# Reading a nanobody interface with ribonuclease VapC

The target is VapC, a ribonuclease from Bacillales; the sequence may represent just one domain. The site is largely helical, mixing leucines and isoleucines with charged and polar side chains. The binder is a 120-residue nanobody, numbered sequentially along its chain rather than by an antibody scheme.

Target sequence: MSRGYLLDTNIAIAILTNESNVIDFIQQASRDKMPIYFSAITVSEVFAGLKHEEQLLAEKLFTSKRCIDVTSEIAKLAGTLRRNFKRKGRKLKTPDALIIETASVHELTLVSRDSDMKSVEQELDIPRLNIDAN

Starting nanobody: EVQLVESGGGLVQPGGSLRLSCTTSTSLFSLTLMGWYRQAPGKQRELVASIFNFGMTDYADSMKGRFTISRDNARNTVFLEMNNLTTEDTAVYYCNAISNSPARDYGDYWGQGTQVTVSS

Predicted starting complex, target first:
């Protein structure tokens, strides 16, 4: 059983833009007592594209209690994951590998919309939820 | 364009309780984050509690356990229940809303404030 949800960058952006199906998902997670988290990588990616009007909301969403730092353990595992994908002729970008291994180390379910994640889903040892599948 | 009206402030003895209300002119769903801030004389405005339209809450560390934020979407109202008040809680309390509506109501909106005074 998962200890909570790790929300991918696209999901975090959807919260900031008040997208109703994502908001409904988070409301259900709250009713189920499933905590939500973000990788520090996601925080970096969101802030890189952040609009001025989104600044206050993003600061309130990404408090330290919901953000997970990249540790050397996560970094080593992410590098190994990328090497294994490369050996199979597949590219996995570093931000994605870090997010995947953050979910693995913290025993979280990765929540995303990324079709690249769907193409590699069979090789991942972590639970993944595609929010758009339903 | 978003109007926030606070009520429920007043004078209370130490150890007492108050319930603050903030009624909005717009559906609470479109107000992504609602919150209560306070400002004591000579001090900076500080967060007390906030609540997202999806129900997630945050509290300042010093208020955790004594104060509870909640929302009633049917009445477009956000509440702050304040218990075990001390003189250190004396301040003007402000309702705040952050709208992220795609229509064009992006903004950081503030009410006029309501005075809470804790005194023997």
């Amino acid at each position: 059983m998962s200890r909570g949800y790790l929300l991918d960058t696209n999901i975090a952006i959807a919260i900031l833009t008040n997208e109703s199906n994502v908001i409904d998902f988070i409301q259900q997670a709250s009713r189920d007592k499933m905590p939500i988290y973000f990788s520090a990588i996601t925080v970096s990616e969101v802030f890189a594209g952040l609009k001025h009007e989104e600044q206050l909301l993003a600061e309130k969403l990404f408090t330290s209690k919901r953000c997970i730092d990249v540790t050397s353990e996560i970094a080593k595992l992410a590098g190994t994951l990328r090497r294994n994908f490369k050996r199979k002729g597949r590219k996995l970008k570093t931000p994605d590998a870090l997010i995947i291994e953050t979910a693995s180390v913290h025993e979280l379910t990765l929540v995303s919309r990324d079709s690249d994640m769907k193409s590699v889903e069979q090789e991942l040892d972590i639970p993944r939820l595609n929010i758009d599948a339903n | 364009e978003v109007q926030l009206v606070e009520s429920g402030g007043g004078l209370v003895q130490p150890g007492g309780s108050l319930r603050l209300s903030c009624t909005t002119s717009t559906s609470l769903f479109s107000l992504t984050l609602m919150g209560w801030y306070r400002q004591a004389p000579g001090k900076q405005r500080e967060l007390v509690a906030s609540i997202f339209n999806f129900g997630m809450t945050d509290y300042a560390d010093s208020m955790k356990g004594r104060f509870t934020i909640s929302r009633d979407n049917a009445r477009n109202t956000v509440f702050l229940e304040m218990n075990n008040l001390t003189t250190e809680d004396t301040a003007v309390y402000y309702c705040n809303a952050i709208s992220n509506s795609p229509a064009r109501d992006y903004g950081d909106y503030w009410g006029q404030g309501t005075q809470v005074t804790v005194s023997s």

All structures and binding effects described here are computed by a model, not measured in a laboratory. Replacements always refer to the binder, and each design is built on and compared with the best design so far.

## 1. Positions 52, 58 and 100

Q: What do F52A and D58Y in CDR2 do alongside N100D in CDR3?

A: Predicted affinity falls sharply, and no reliable pose emerges. Originally, Phe52 rests on target Leu57 and Leu61, Asp58 forms salt bridges with target Lys65 and Arg66, and Asn100 hydrogen-bonds to the backbone of target Leu16. Any of these could be the critical loss.

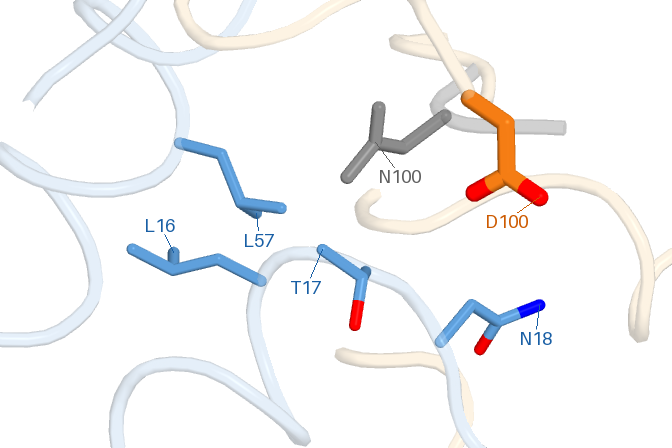
N100D overlaid on the earlier pose near target Leu16 and Leu57, with the old side chain gray, the new orange and target residues blue. Here and below, any dashes link polar atoms that lie close in one sampled model; only those that persist from model to model count as bonds in the text.

## 2. Positions 58 and 106

Q: How does D58W fare with Y106H in CDR3?

A: Predicted affinity hardly changes, but the pose is different, so the starting design stays. Trp58 trades the salt bridges for target Ile23, Asp24 and Gln27. Position 106 leaves target Glu53 for Lys33 and Pro35.

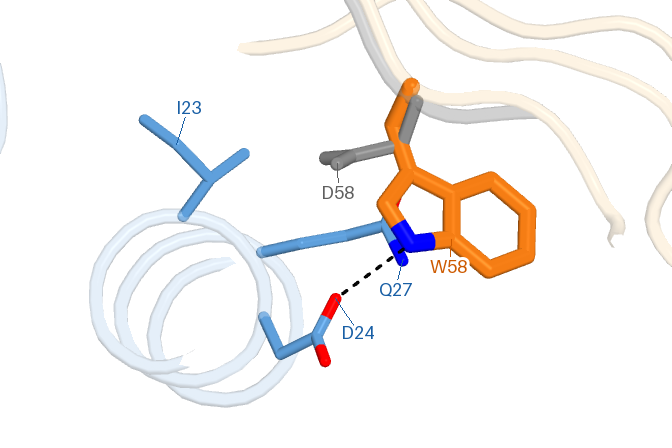
D58W near target Ile23, Asp24 and Gln27, with the old binder overlaid on the new pose.

## 3. Position 52

Q: What does F52W do alone?

A: Predicted affinity rises, making this the best design so far. Trp52 keeps target Leu57 and Leu61 and also touches Lys60. Its larger ring probably covers this nonpolar patch more fully, outweighing a lost backbone hydrogen bond between binder Asn53 and target Gln27.

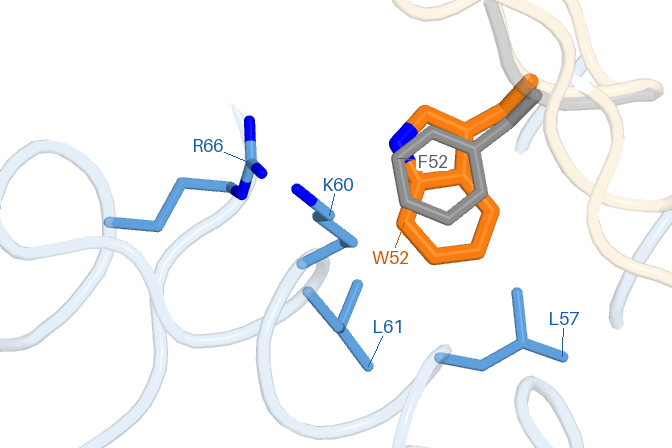
F52W beside target Leu57, Lys60 and Leu61.

## 4. Positions 52 and 54

Q: What follows from W52N and F54Y in CDR2?

A: The design ranks far worse and has no trustworthy pose. Asparagine removes the large ring, while tyrosine adds a hydroxyl where Phe54 nestles among target Ile15, Ile23, Ile26 and Gln27. Either could upset nonpolar packing.

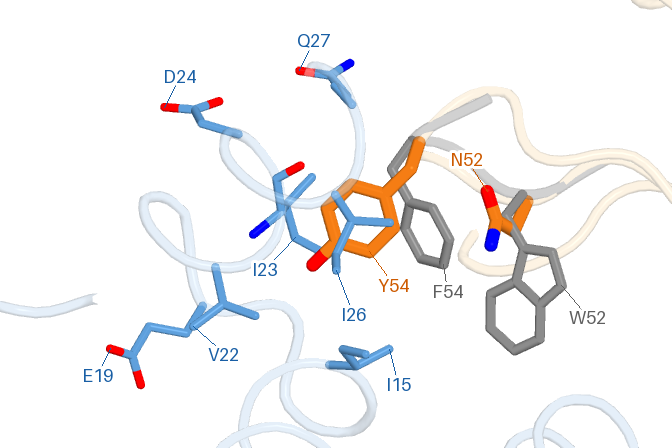
F54Y and W52N overlaid on the earlier pose, with target Ile15, Ile23 and Ile26.

## 5. Positions 58 and 106

Q: What happens with D58Y and Y106N?

A: Predicted affinity decreases greatly, and the pose shifts. Tyr58 gives up the salt bridge to target Arg66 and lies against Asn18, Ser20 and Ile23. Position 106 moves from target Glu53 and Glu54 to Lys33, and binder Asp108 loses target Leu56. The new contacts apparently compensate poorly.

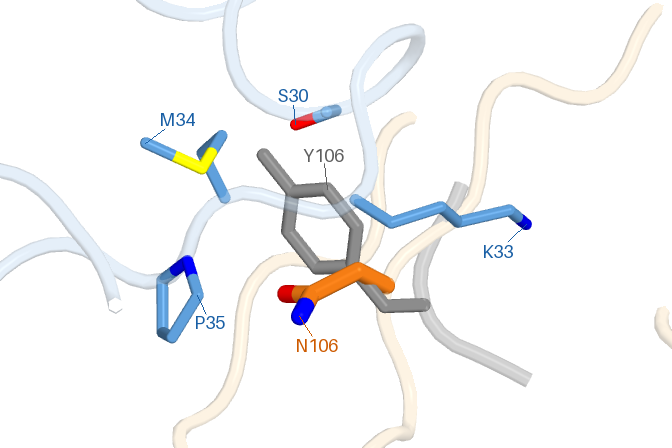
Y106N near target Lys33 and Pro35, with the old binder overlaid on the new pose.

## 6. Positions 32, 54 and 106

Q: How does T32F in CDR1 combine with F54L and Y106E?

A: This is a much poorer predicted binder, with no dependable pose. Phenylalanine may crowd target Leu57, where Thr32 sat; leucine may underfill the space Phe54 occupied; and Glu106 could repel target Glu53 and Glu54. These effects cannot be separated.

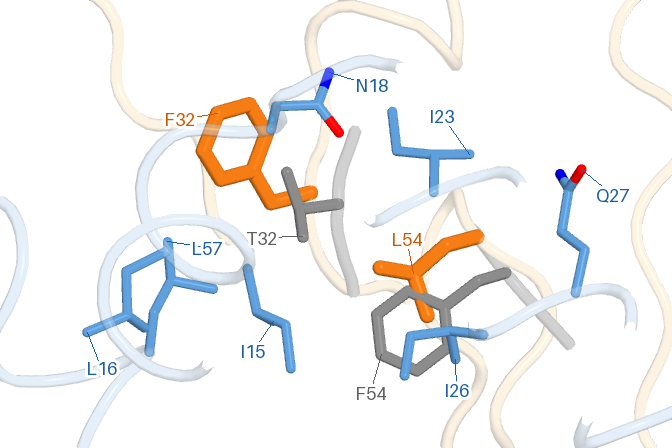
F54L and T32F with target Ile15, Ile23, Ile26 and Leu57.

## 7. Positions 33, 56 and 106

Q: What about L33I in CDR1, M56Y in CDR2 and Y106K?

A: The design ranks about the same and is not kept. Ile33 retains target Lys60 and adds Leu57. Tyr56 keeps target Ile36, loses Arg66, reaches Ile26 and Ala29, and hydrogen-bonds to the Ser30 and Met34 backbones. Lys106 only grazes target Glu53, so gains and losses may cancel.

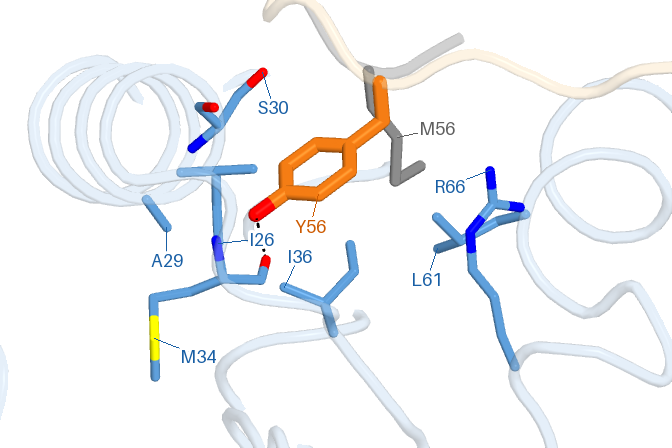
M56Y among target Ile26, Ser30, Met34 and Ile36.

## 8. Positions 52 and 106

Q: What is the effect of W52F with Y106L?

A: The design is expected to be a weaker binder. Phe52 touches the same three target residues as tryptophan, suggesting that ring size matters more than the number of partners. Leu106 may also contribute, since it merely brushes target His52, Glu53 and Leu56, and binder Ile98 loses target Leu57.

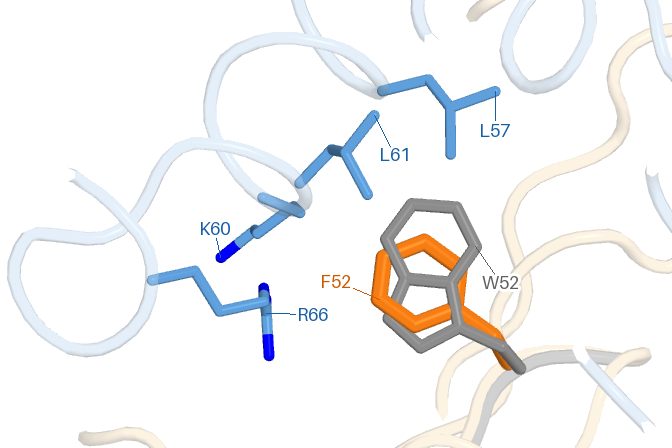
W52F beside target Leu57, Lys60 and Leu61.

## 9. Position 59

Q: Does Y59F in CDR2 make a difference?

A: Predicted affinity holds steady, and the replacement is dropped. Tyr59 hardly reaches target Lys65, while Phe59 makes a backbone hydrogen bond to it. The hydroxyl seems dispensable.

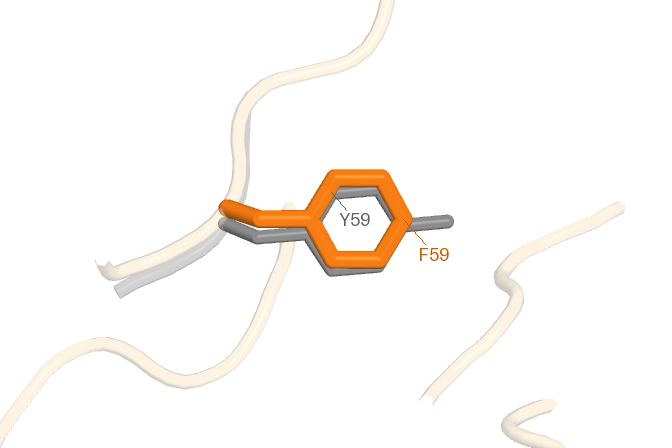
Y59F, with no target residue close enough to draw.

## 10. Positions 32, 58 and 106

Q: What comes of T32E, D58R and Y106H?

A: Predicted affinity falls steeply, leaving no credible pose. Arg58 could repel its former partner, target Arg66, and Glu32 brings charge toward target Leu57. His106 also alters the ring facing the target's glutamates, so the cause is uncertain.

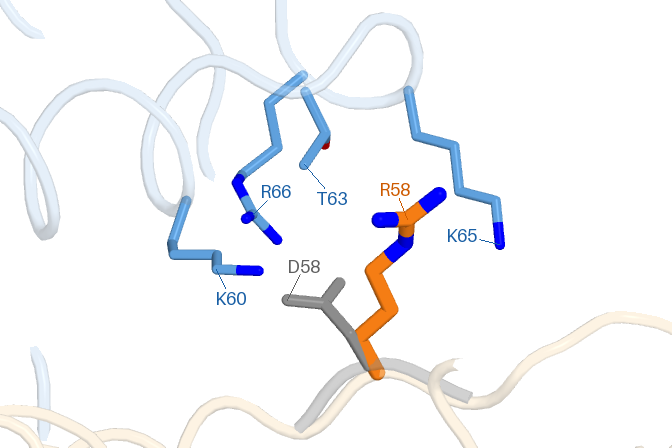
D58R overlaid on the earlier pose near target Lys65 and Arg66.

## 11. Position 100

Q: What does N100L do by itself?

A: The ranking is essentially unchanged, so Asn100 stays. Leucine loses the hydrogen bond to target Leu16 but contacts Glu53 and Glu54 as well as Leu57. Packing appears to substitute evenly for the bond.

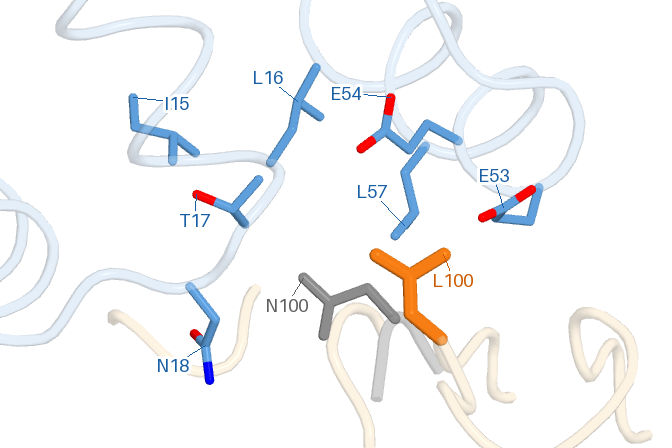
N100L near target Leu16, Glu53, Glu54 and Leu57.

## 12. Positions 32 and 106

Q: How do T32N and Y106F fare together?

A: Predicted affinity increases, and both enter the best design so far. Asn32 keeps target Leu57, touches Asn18 and hydrogen-bonds to the Leu16 backbone, while Phe106 still rests on target Glu53. Binder Phe29 and Asn100 gain hydrogen bonds to target Asn18 and Glu54, respectively. The amide at 32 plausibly helps, though neither replacement is isolated.

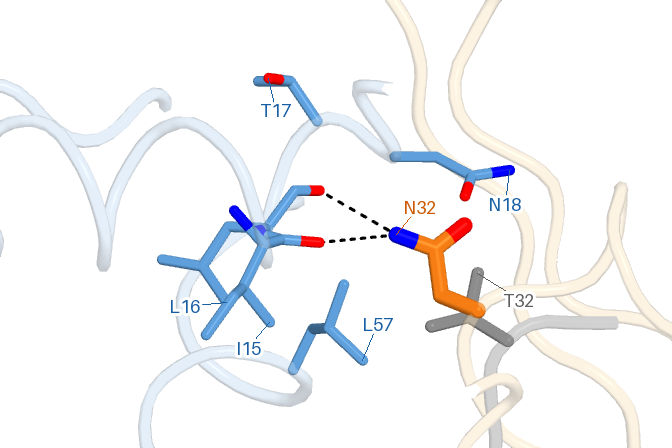
T32N near target Leu16, Asn18 and Leu57.

## 13. Positions 32 and 100

Q: What happens when N32P accompanies N100L?

A: The design ranks worse. Pro32 and Leu100 both touch target Leu57, but neither can donate a side-chain hydrogen bond. Both bonds to target Leu16 disappear, along with the one to Glu54, which may explain the decline.

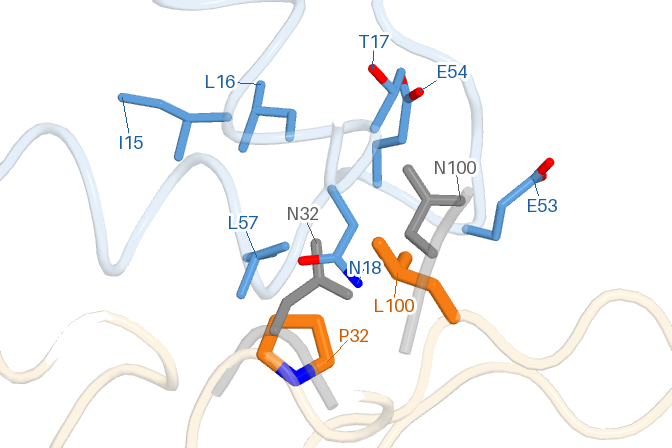
N100L and N32P near target Leu16, Glu54 and Leu57.

## 14. Positions 100, 103 and 108

Q: What do N100L, A103S and D108N do in CDR3?

A: This is a better predicted binder and becomes the best design so far. Leu100 exchanges its hydrogen bonds for packing against target Leu16, Thr17, Glu54 and Leu57, while Asn32 still bonds to Leu16. Binder Arg104 gains a salt bridge to target Glu54 and a hydrogen bond to the Gly49 backbone. Position 103 has no steady contact and 108 only skims target Leu56, before and after, but indirect contributions remain possible.

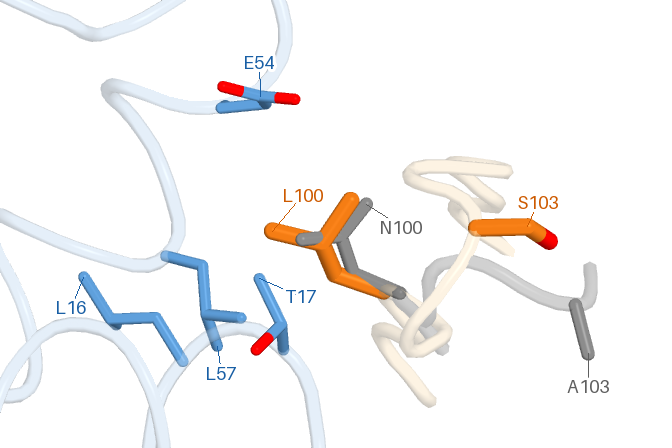
N100L and A103S with target Leu16, Thr17, Glu54 and Leu57.

## 15. Positions 32 and 34

Q: What results from N32P and M34V in CDR1?

A: Predicted affinity decreases substantially. Pro32 keeps target Leu57 but loses the bond to Leu16, and binder Leu100 slips off target Leu16, Thr17 and Glu54. Position 34 makes no consistent target contact with either side chain, though valine might alter the loop's support.

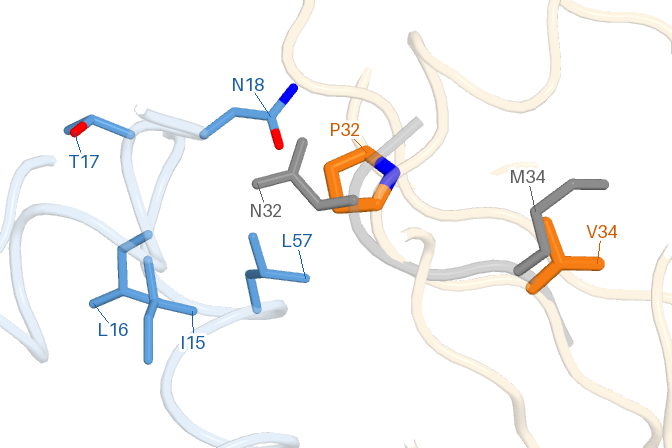
N32P and M34V with target Leu16, Thr17 and Leu57.

## 16. Position 32

Q: What does N32D do alone?

A: The design is expected to be a far weaker binder, and its pose cannot be placed reliably. Aspartate resembles asparagine in size but lacks its hydrogen-bond donor. Negative charge probably fits poorly between the target's Leu16 backbone carbonyl and nonpolar Leu57.

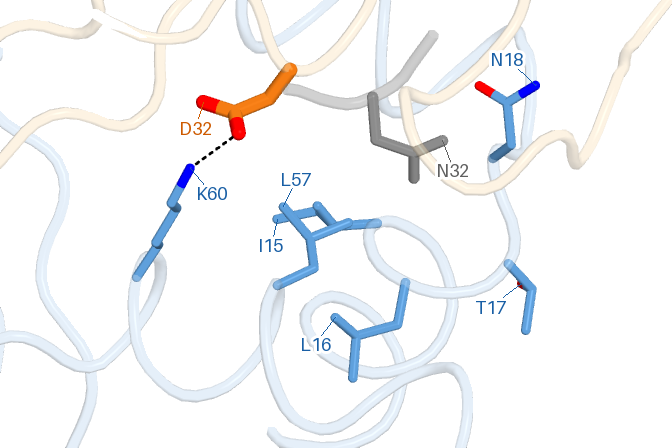
N32D near target Leu16, Asn18 and Leu57.

## What this target wants

Design 14 is the overall best, carrying T32N, F52W, N100L, A103S, Y106F and D108N. It ranks far better than the start, and its predicted interface is confident.

Final nanobody: EVQLVESGGGLVQPGGSLRLSCTTSTSLFSLNLMGWYRQAPGKQRELVASIWNFGMTDYADSMKGRFTISRDNARNTVFLEMNNLTTEDTAVYYCNAISLSPSRDFGNYWGQGTQVTVSS

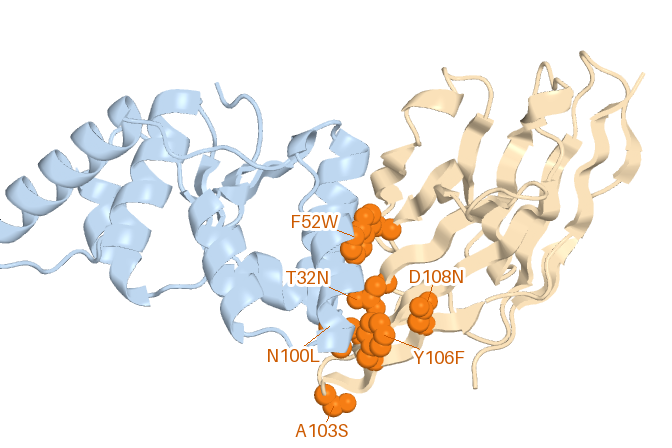
The final complex, with the target pale blue, the binder pale orange and side chains that differ from the start as orange spheres.

The predictions favor a nonpolar center: binder Trp52 over target Leu57, Lys60 and Leu61, supported by Leu33 and Ile98, and binder Phe54 among the target's isoleucines. Around it, they favor a neutral hydrogen-bond donor at 32 for the target's Leu16 backbone, and complementary charges, with binder Asp58 facing target Lys65 and Arg66 and binder Arg104 facing Glu54. Leu100 and Phe106 suit the best design, although their benefits appear only in combinations.

The clearest replacement to avoid is aspartate at 32. Proline there, smaller residues at 52, changes at 54 and positive charge at 58 also accompany lower predicted affinity, but only in designs with several replacements.